Target, a DUF3095 family protein from Mesorhizobium: MLLALDDAISTAVLAGRGADAEIFGVIDLTSKNEAGIGAITLGRAIQFVANASVLGYDVRGAMVLYGEPGTPSLRVWDCEHLWAQYGGALLQP

Starting minibinder: NHNSSAGGWLTFDDIYDRTVEQIEITIEEIKKTGSKKDLEEYKKKLAILLKLKPLFAQAIKEQRARQ

Predicted structure:
Amino acid sequence: MLLALDDAISTAVLAGRGADAEIFGVIDLTSKNEAGIGAITLGRAIQFVANASVLGYDVRGAMVLYGEPGTPSLRVWDCEHLWAQYGGALLQP
Amino acid sequence: NHNSSAGGWLTFDDIYDRTVEQIEITIEEIKKTGSKKDLEEYKKKLAILLKLKPLFAQAIKEQRARQ
């Protein structure tokens, strides 16, 4: 089942925006290599995935991992909606 | 950035630098073809990236602090 954002998930993401996150499944369009991005906040991960199209990276299959083990990952659709909803608030301490 | 060359893990420093480099390479190729329209478009992209450098600098600083 595709993740559908609801108010509880959106609220938890905003509250946890400063916590550790990682992005997996980033594709370099030039080399075709898969890469990850770590050591970032959840807010920065959402920002990157929502806005990556102009940077030469394909994030259509990417996943943002955060929170406790078992927390559902965020996909591109989720990051786009969260960025549209909160924008720069996701980057505030 | 010593950590970015291992493959598999990217830093925002490498992402910014790679994007600027790719646009600069593309500009040099467009100069060979003589298309003024394409050259102007890519010069605008480069100017925008240079204006965004402080935002990338903040993201780079945050990432390094967490490594």

All structures and binding outcomes here are predictions, with no affinity measurements behind them.

## Variant 1

L10→V + Q22→S + Q63→L sharply lowers computed binding relative to the starting design, which remains the template. In the template, binder L10 lies against target A35 and Y57 and forms a backbone hydrogen bond with target G36. Binder Q22 hydrogen-bonds to target T30, and binder Q63 to the backbone of target G38. A leucine side chain cannot make that last bond, but the variant has no reliable pose, so the cause is unresolved.

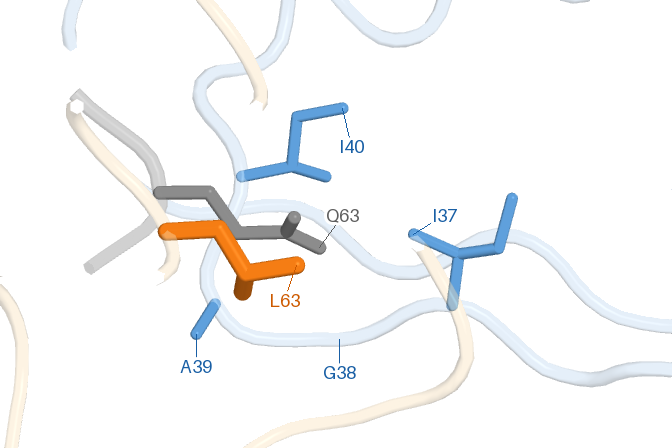
Q63→L beside target I37, G38, A39 and I40, with the old side chain in gray, the new one in orange and target residues in blue. Here and below, any dashes link polar atoms that lie close in one sampled model; the discussion ignores those that don't recur across predictions.

## Variant 2

F56→V + E62→G is predicted to be strongly deleterious. On the binder's second helix, F56 originally touches target L55, and E62 forms a salt bridge with target R44. Shortening the first side chain and removing the second may explain why the variant cannot be placed confidently.

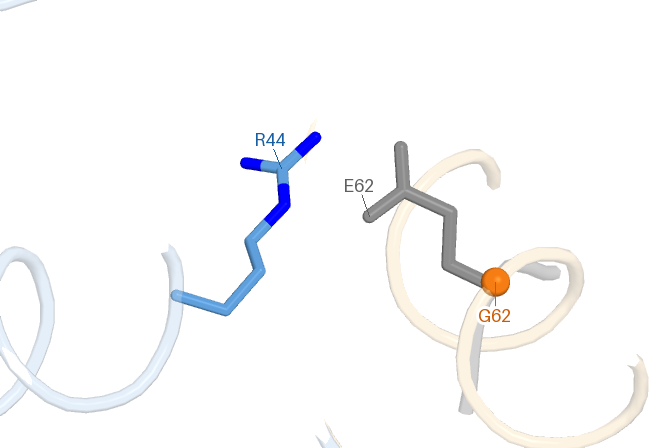
E62→G near target R44, with the variant overlaid on the template's pose.

## Variant 3

With R18→Y + E62→L, computed binding goes down steeply. Neither uncharged replacement can keep its salt bridge, from binder R18 to target D28 or from binder E62 to target R44. No dependable pose emerges, consistent with a role for at least one of these pairs.

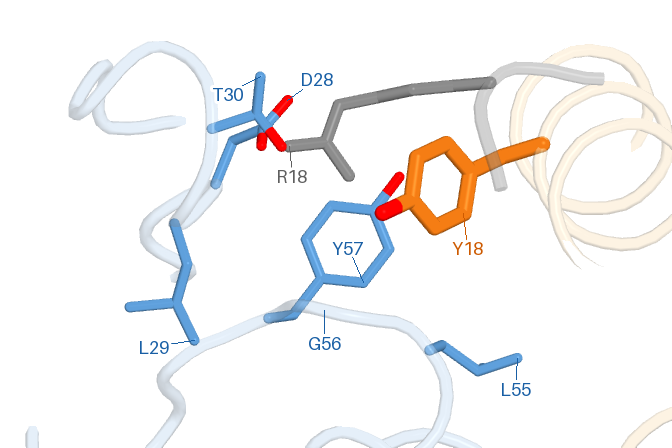
R18→Y near target D28, T30, L55 and Y57.

## Variant 4

F12→L + K43→E + R66→N produces a large drop in computed binding, and the pose becomes uncertain. Binder F12, on the first helix, normally nestles among target I40, R44 and F48. Binder R66 pairs with target D20 and lies along target A39, I40 and T41. These two shortened side chains are likelier causes than the charge reversal at binder K43, which has no persistent target contact.

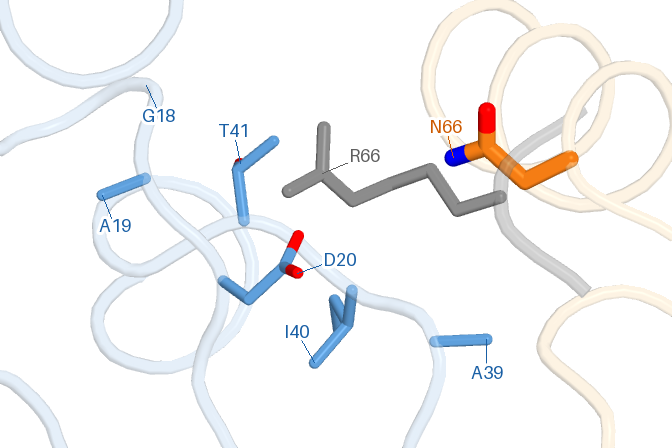
R66→N beside target D20, A39, I40 and T41.

## Variant 5

W9→Y + L55→A is predicted to be roughly neutral and is not carried forward. Binder loop residue W9 rests on target F24, G36, I37 and G38. Tyrosine keeps the F24 and G36 contacts and adds a hydrogen bond to target E22, perhaps offsetting its smaller ring. Binder position 55 only grazes target R44, whether leucine or alanine.

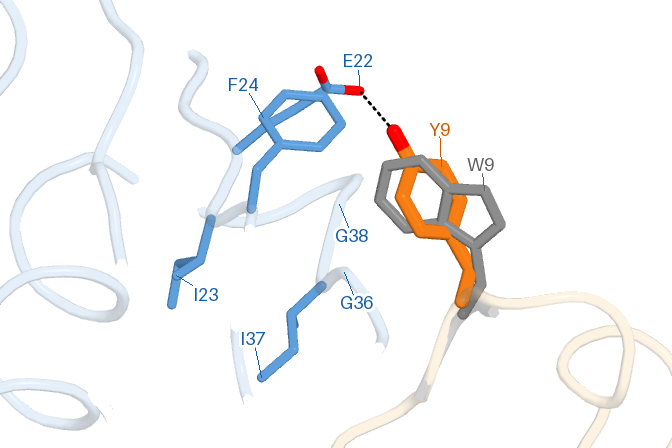
W9→Y with target E22, F24, G36, I37 and G38.

## Variant 6

I15→V + R66→E + Q67→F takes computed binding far down, leaving no trustworthy pose. Binder I15 sits in a hydrophobic patch of target I37, F48 and Y57, which valine may fill less well. Glutamate at binder position 66 could repel target D20, the arginine's partner. Binder Q67 originally touches target A39.

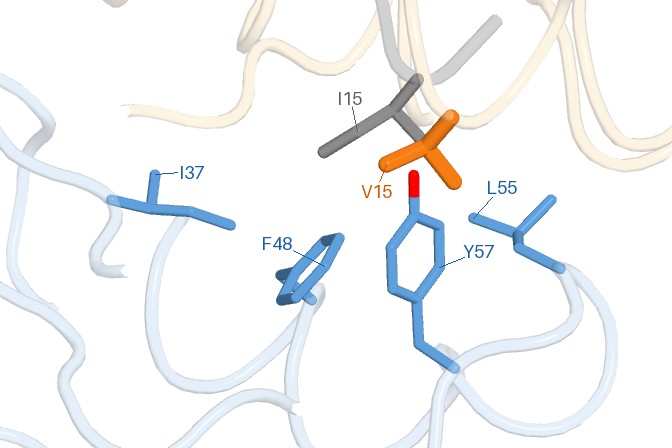
I15→V among target I37, F48, L55 and Y57.

## Variant 7

For F12→K + A59→D + Q67→V, the predicted effect is severely deleterious. The variant's placement is unreliable, but lysine would plausibly bring a charge against nonpolar target I40 and F48. The other substitutions alter the contacts of binder A59 with target R44 and binder Q67 with target A39.

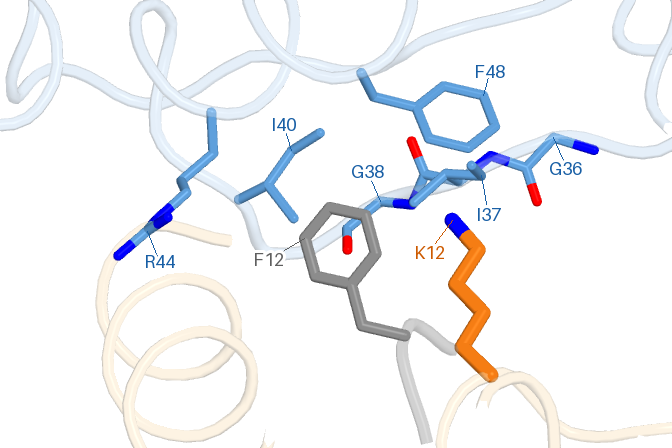
F12→K near target I37, I40, R44 and F48, with the variant superimposed on the template's pose.

## Variant 8

A6→P + F12→L + R66→N greatly reduces computed binding and yields no convincing pose. Binder A6 has no stable target contact. The substitutions shared with variant 4 are the simplest explanation, although proline could also distort the loop.

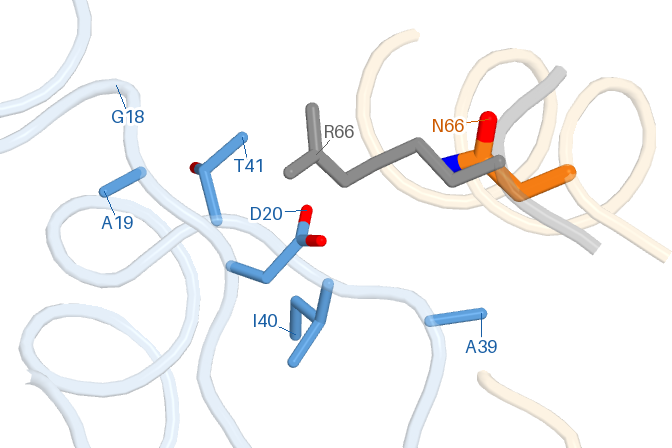
R66→N alongside target A19, D20, A39 and T41.

## Variant 9

Under F12→Y + Q22→N + A59→T, computed binding falls heavily. Binder F12 and A59 both touch target R44, so an added hydroxyl and a branched side chain might crowd that region. Binder N22 may be too short to reach target T30. Without a credible pose, these possibilities cannot be separated.

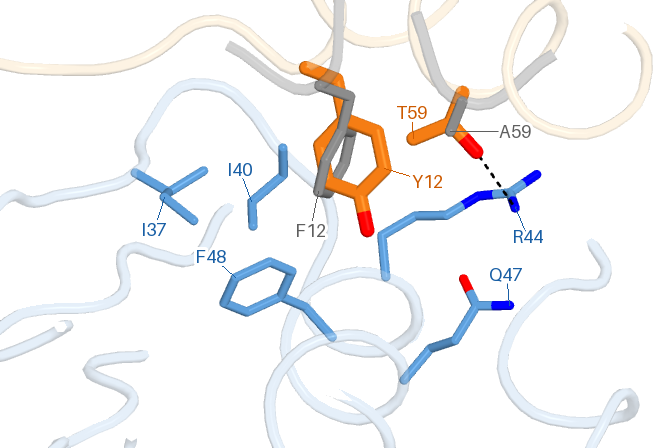
F12→Y + A59→T around target I40, R44, Q47 and F48.

## Variant 10

F12→Y + I15→L + R18→H is predicted to be highly deleterious, and the binding mode is undefined. Binder F12 and I15 both meet target F48 in the template, so this patch may be sensitive to side-chain shape. Histidine, shorter and mostly uncharged, probably also forfeits the salt bridge to target D28.

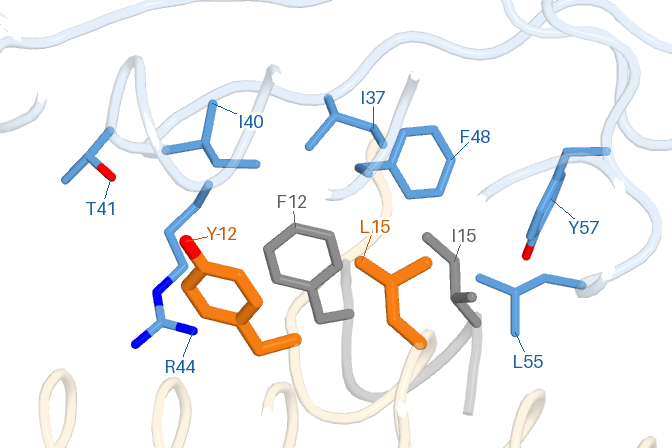
F12→Y + I15→L with target I37, I40, F48 and Y57.

## Variant 11

With N3→H + L55→D, computed binding goes up greatly, and this variant becomes the template. Where binder L55 only brushes target R44, aspartate forms a salt bridge with it and a hydrogen bond with target Q47. Neither residue at binder position 3 makes a lasting contact in this comparison. An acid suited to this polar site is the likelier source of the gain, though neither substitution is tested alone.

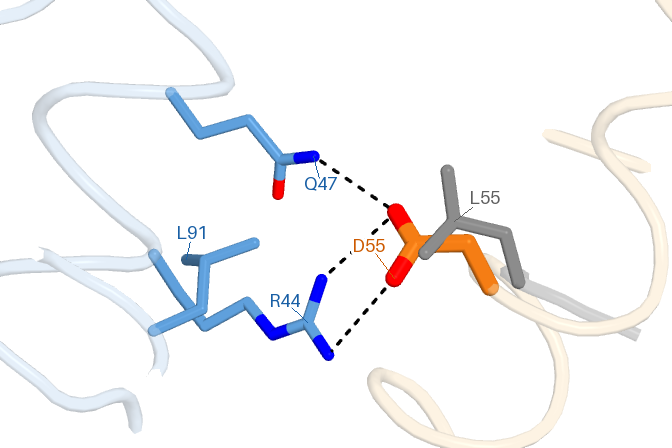
L55→D near target R44, Q47 and L91.

## Variant 12

F12→H + F56→Y sends computed binding far below that of the new template. Binder F12 is seated against target I37, I40, R44 and F48, whereas histidine only skims I40 and R44. Tyrosine at binder position 56 retains little of the contact with target L55. Both replacements are more polar and may suit these largely nonpolar surfaces poorly.

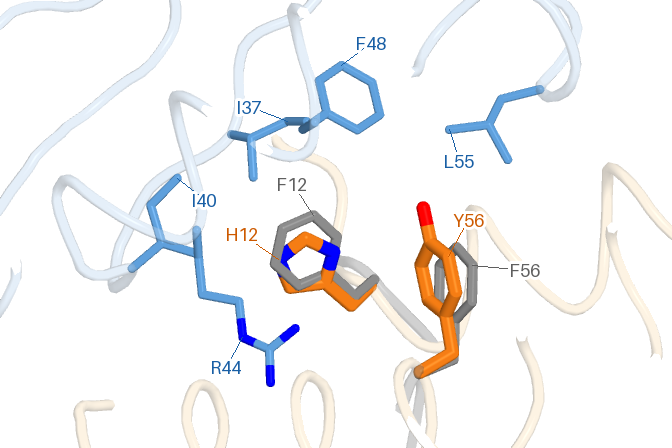
F12→H + F56→Y with target I37, I40, R44, F48 and L55.

## Variant 13

F12→V + D55→Y + Q63→K has a strongly deleterious predicted effect, with no well-defined pose. It removes the ring at binder position 12 and the acid that engages target R44 and Q47. It also replaces the amide bonded to the backbone of target G38. Any of these changes could contribute.

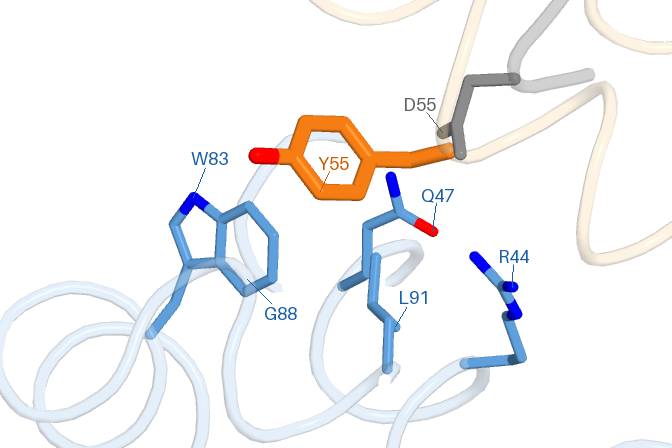
D55→Y near target R44, Q47, W83 and L91.

## Variant 14

For W9→L + I15→V + R18→V, computed binding goes down sharply. Of the tryptophan's partners, binder L9 retains only target G36. Binder V15 still meets target F48 and Y57 but no longer reaches target I37. Binder V18 loses the salt bridge to target D28 and scarcely reaches target Y57. The smaller side chains appear to leave the interface underfilled.

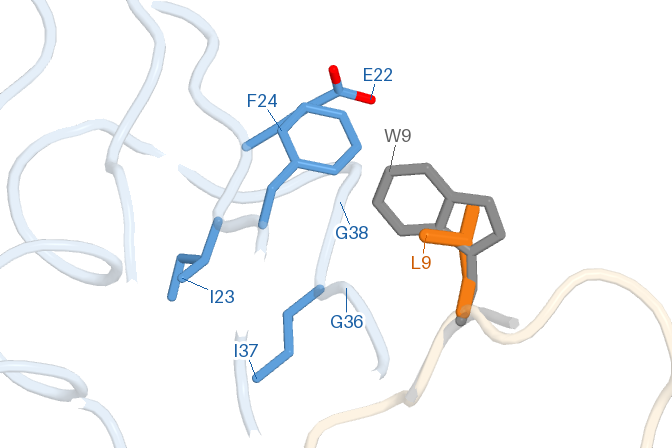
W9→L beside target F24, G36, I37 and G38.

## Variant 15

S5→N + T19→I + D38→S is predicted to be beneficial, and all three substitutions enter the template. Binder S5 touches target F24 and hydrogen-bonds to the backbone of target G36, whereas asparagine rests on target A35. Binder I19 keeps the threonine's contact with target L55 but not its hydrogen bond to that backbone. Binder position 38 has no consistent contact in either form.

Binder R18 now bonds to the target L55 backbone and lies against target L55 and Y57. Meanwhile, binder D55 loses its salt bridge to target R44, binder F12 leaves target F48, and binder F56 leaves target L55. Better hydrophobic packing around target L55 may contribute, but these mixed changes do not clearly explain the gain.

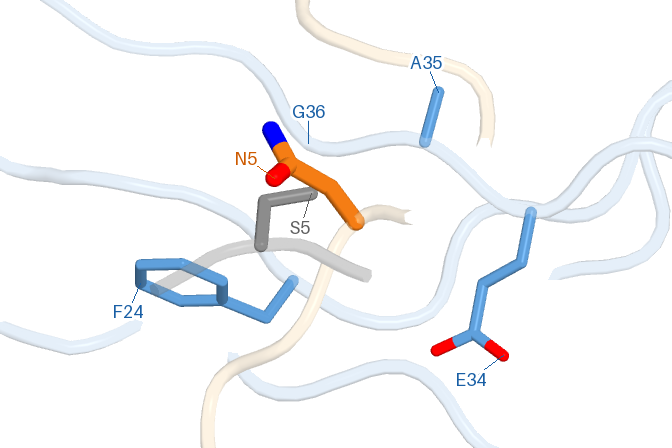
S5→N beside target F24, E34, A35 and G36.

## Variant 16

L10→I + I15→F + Q22→F causes a large fall in computed binding and is not retained. In the template, binder L10 and I15 both contact target I37 and Y57, and binder Q22 now lies against target L55. Two added rings and altered branching may overfill this region, though no reliable pose confirms it.

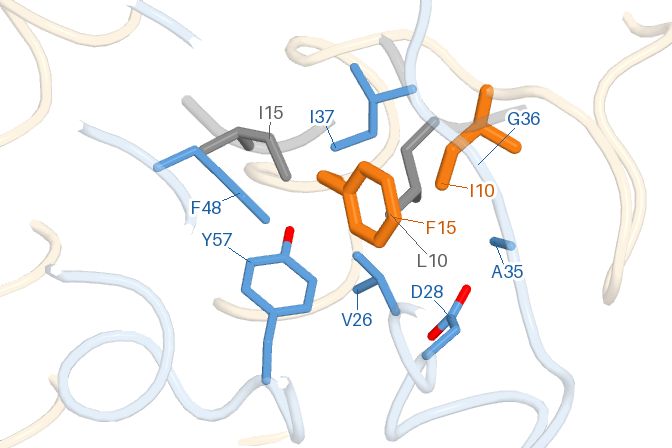
L10→I + I15→F among target A35, I37, F48 and Y57.

## Final design

The best design is variant 15, which carries N3→H + S5→N + T19→I + D38→S + L55→D. Its computed binding is far above that of the start, and its interface is confidently modelled.

Final sequence: NHHSNAGGWLTFDDIYDRIVEQIEITIEEIKKTGSKKSLEEYKKKLAILLKLKPDFAQAIKEQRARQ

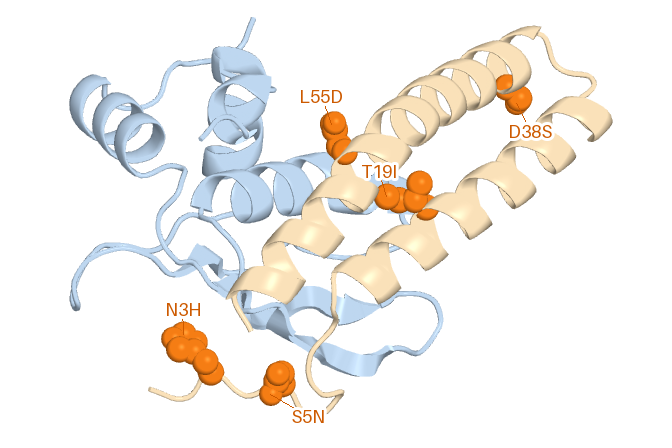
The final complex, with the target in pale blue, the binder in pale orange and side chains that differ from the start as orange spheres.

The predictions favor a binder loop that pairs its backbone with a target strand, through binder G7 to target E34 and binder G8 and L10 to target G36. Binder position 9 suits an aromatic residue over target F24, which binder H3 also touches in the final model. On the first helix, they favor hydrophobic binder F12, I15 and I19 across target I37, I40, F48, L55 and Y57.

Around this core, the favored residues are polar and complementary. Binder R18 and R66 pair with target D28 and D20, binder D55 and E62 engage the site of target R44 and Q47, and binder Q63 bonds to the backbone of target G38.

Because every variant combines substitutions, individual preferences remain inferences. The predictions nonetheless argue against replacing binder F12, reshaping binder I15, or removing the charges at binder positions 18, 55, 62 and 66.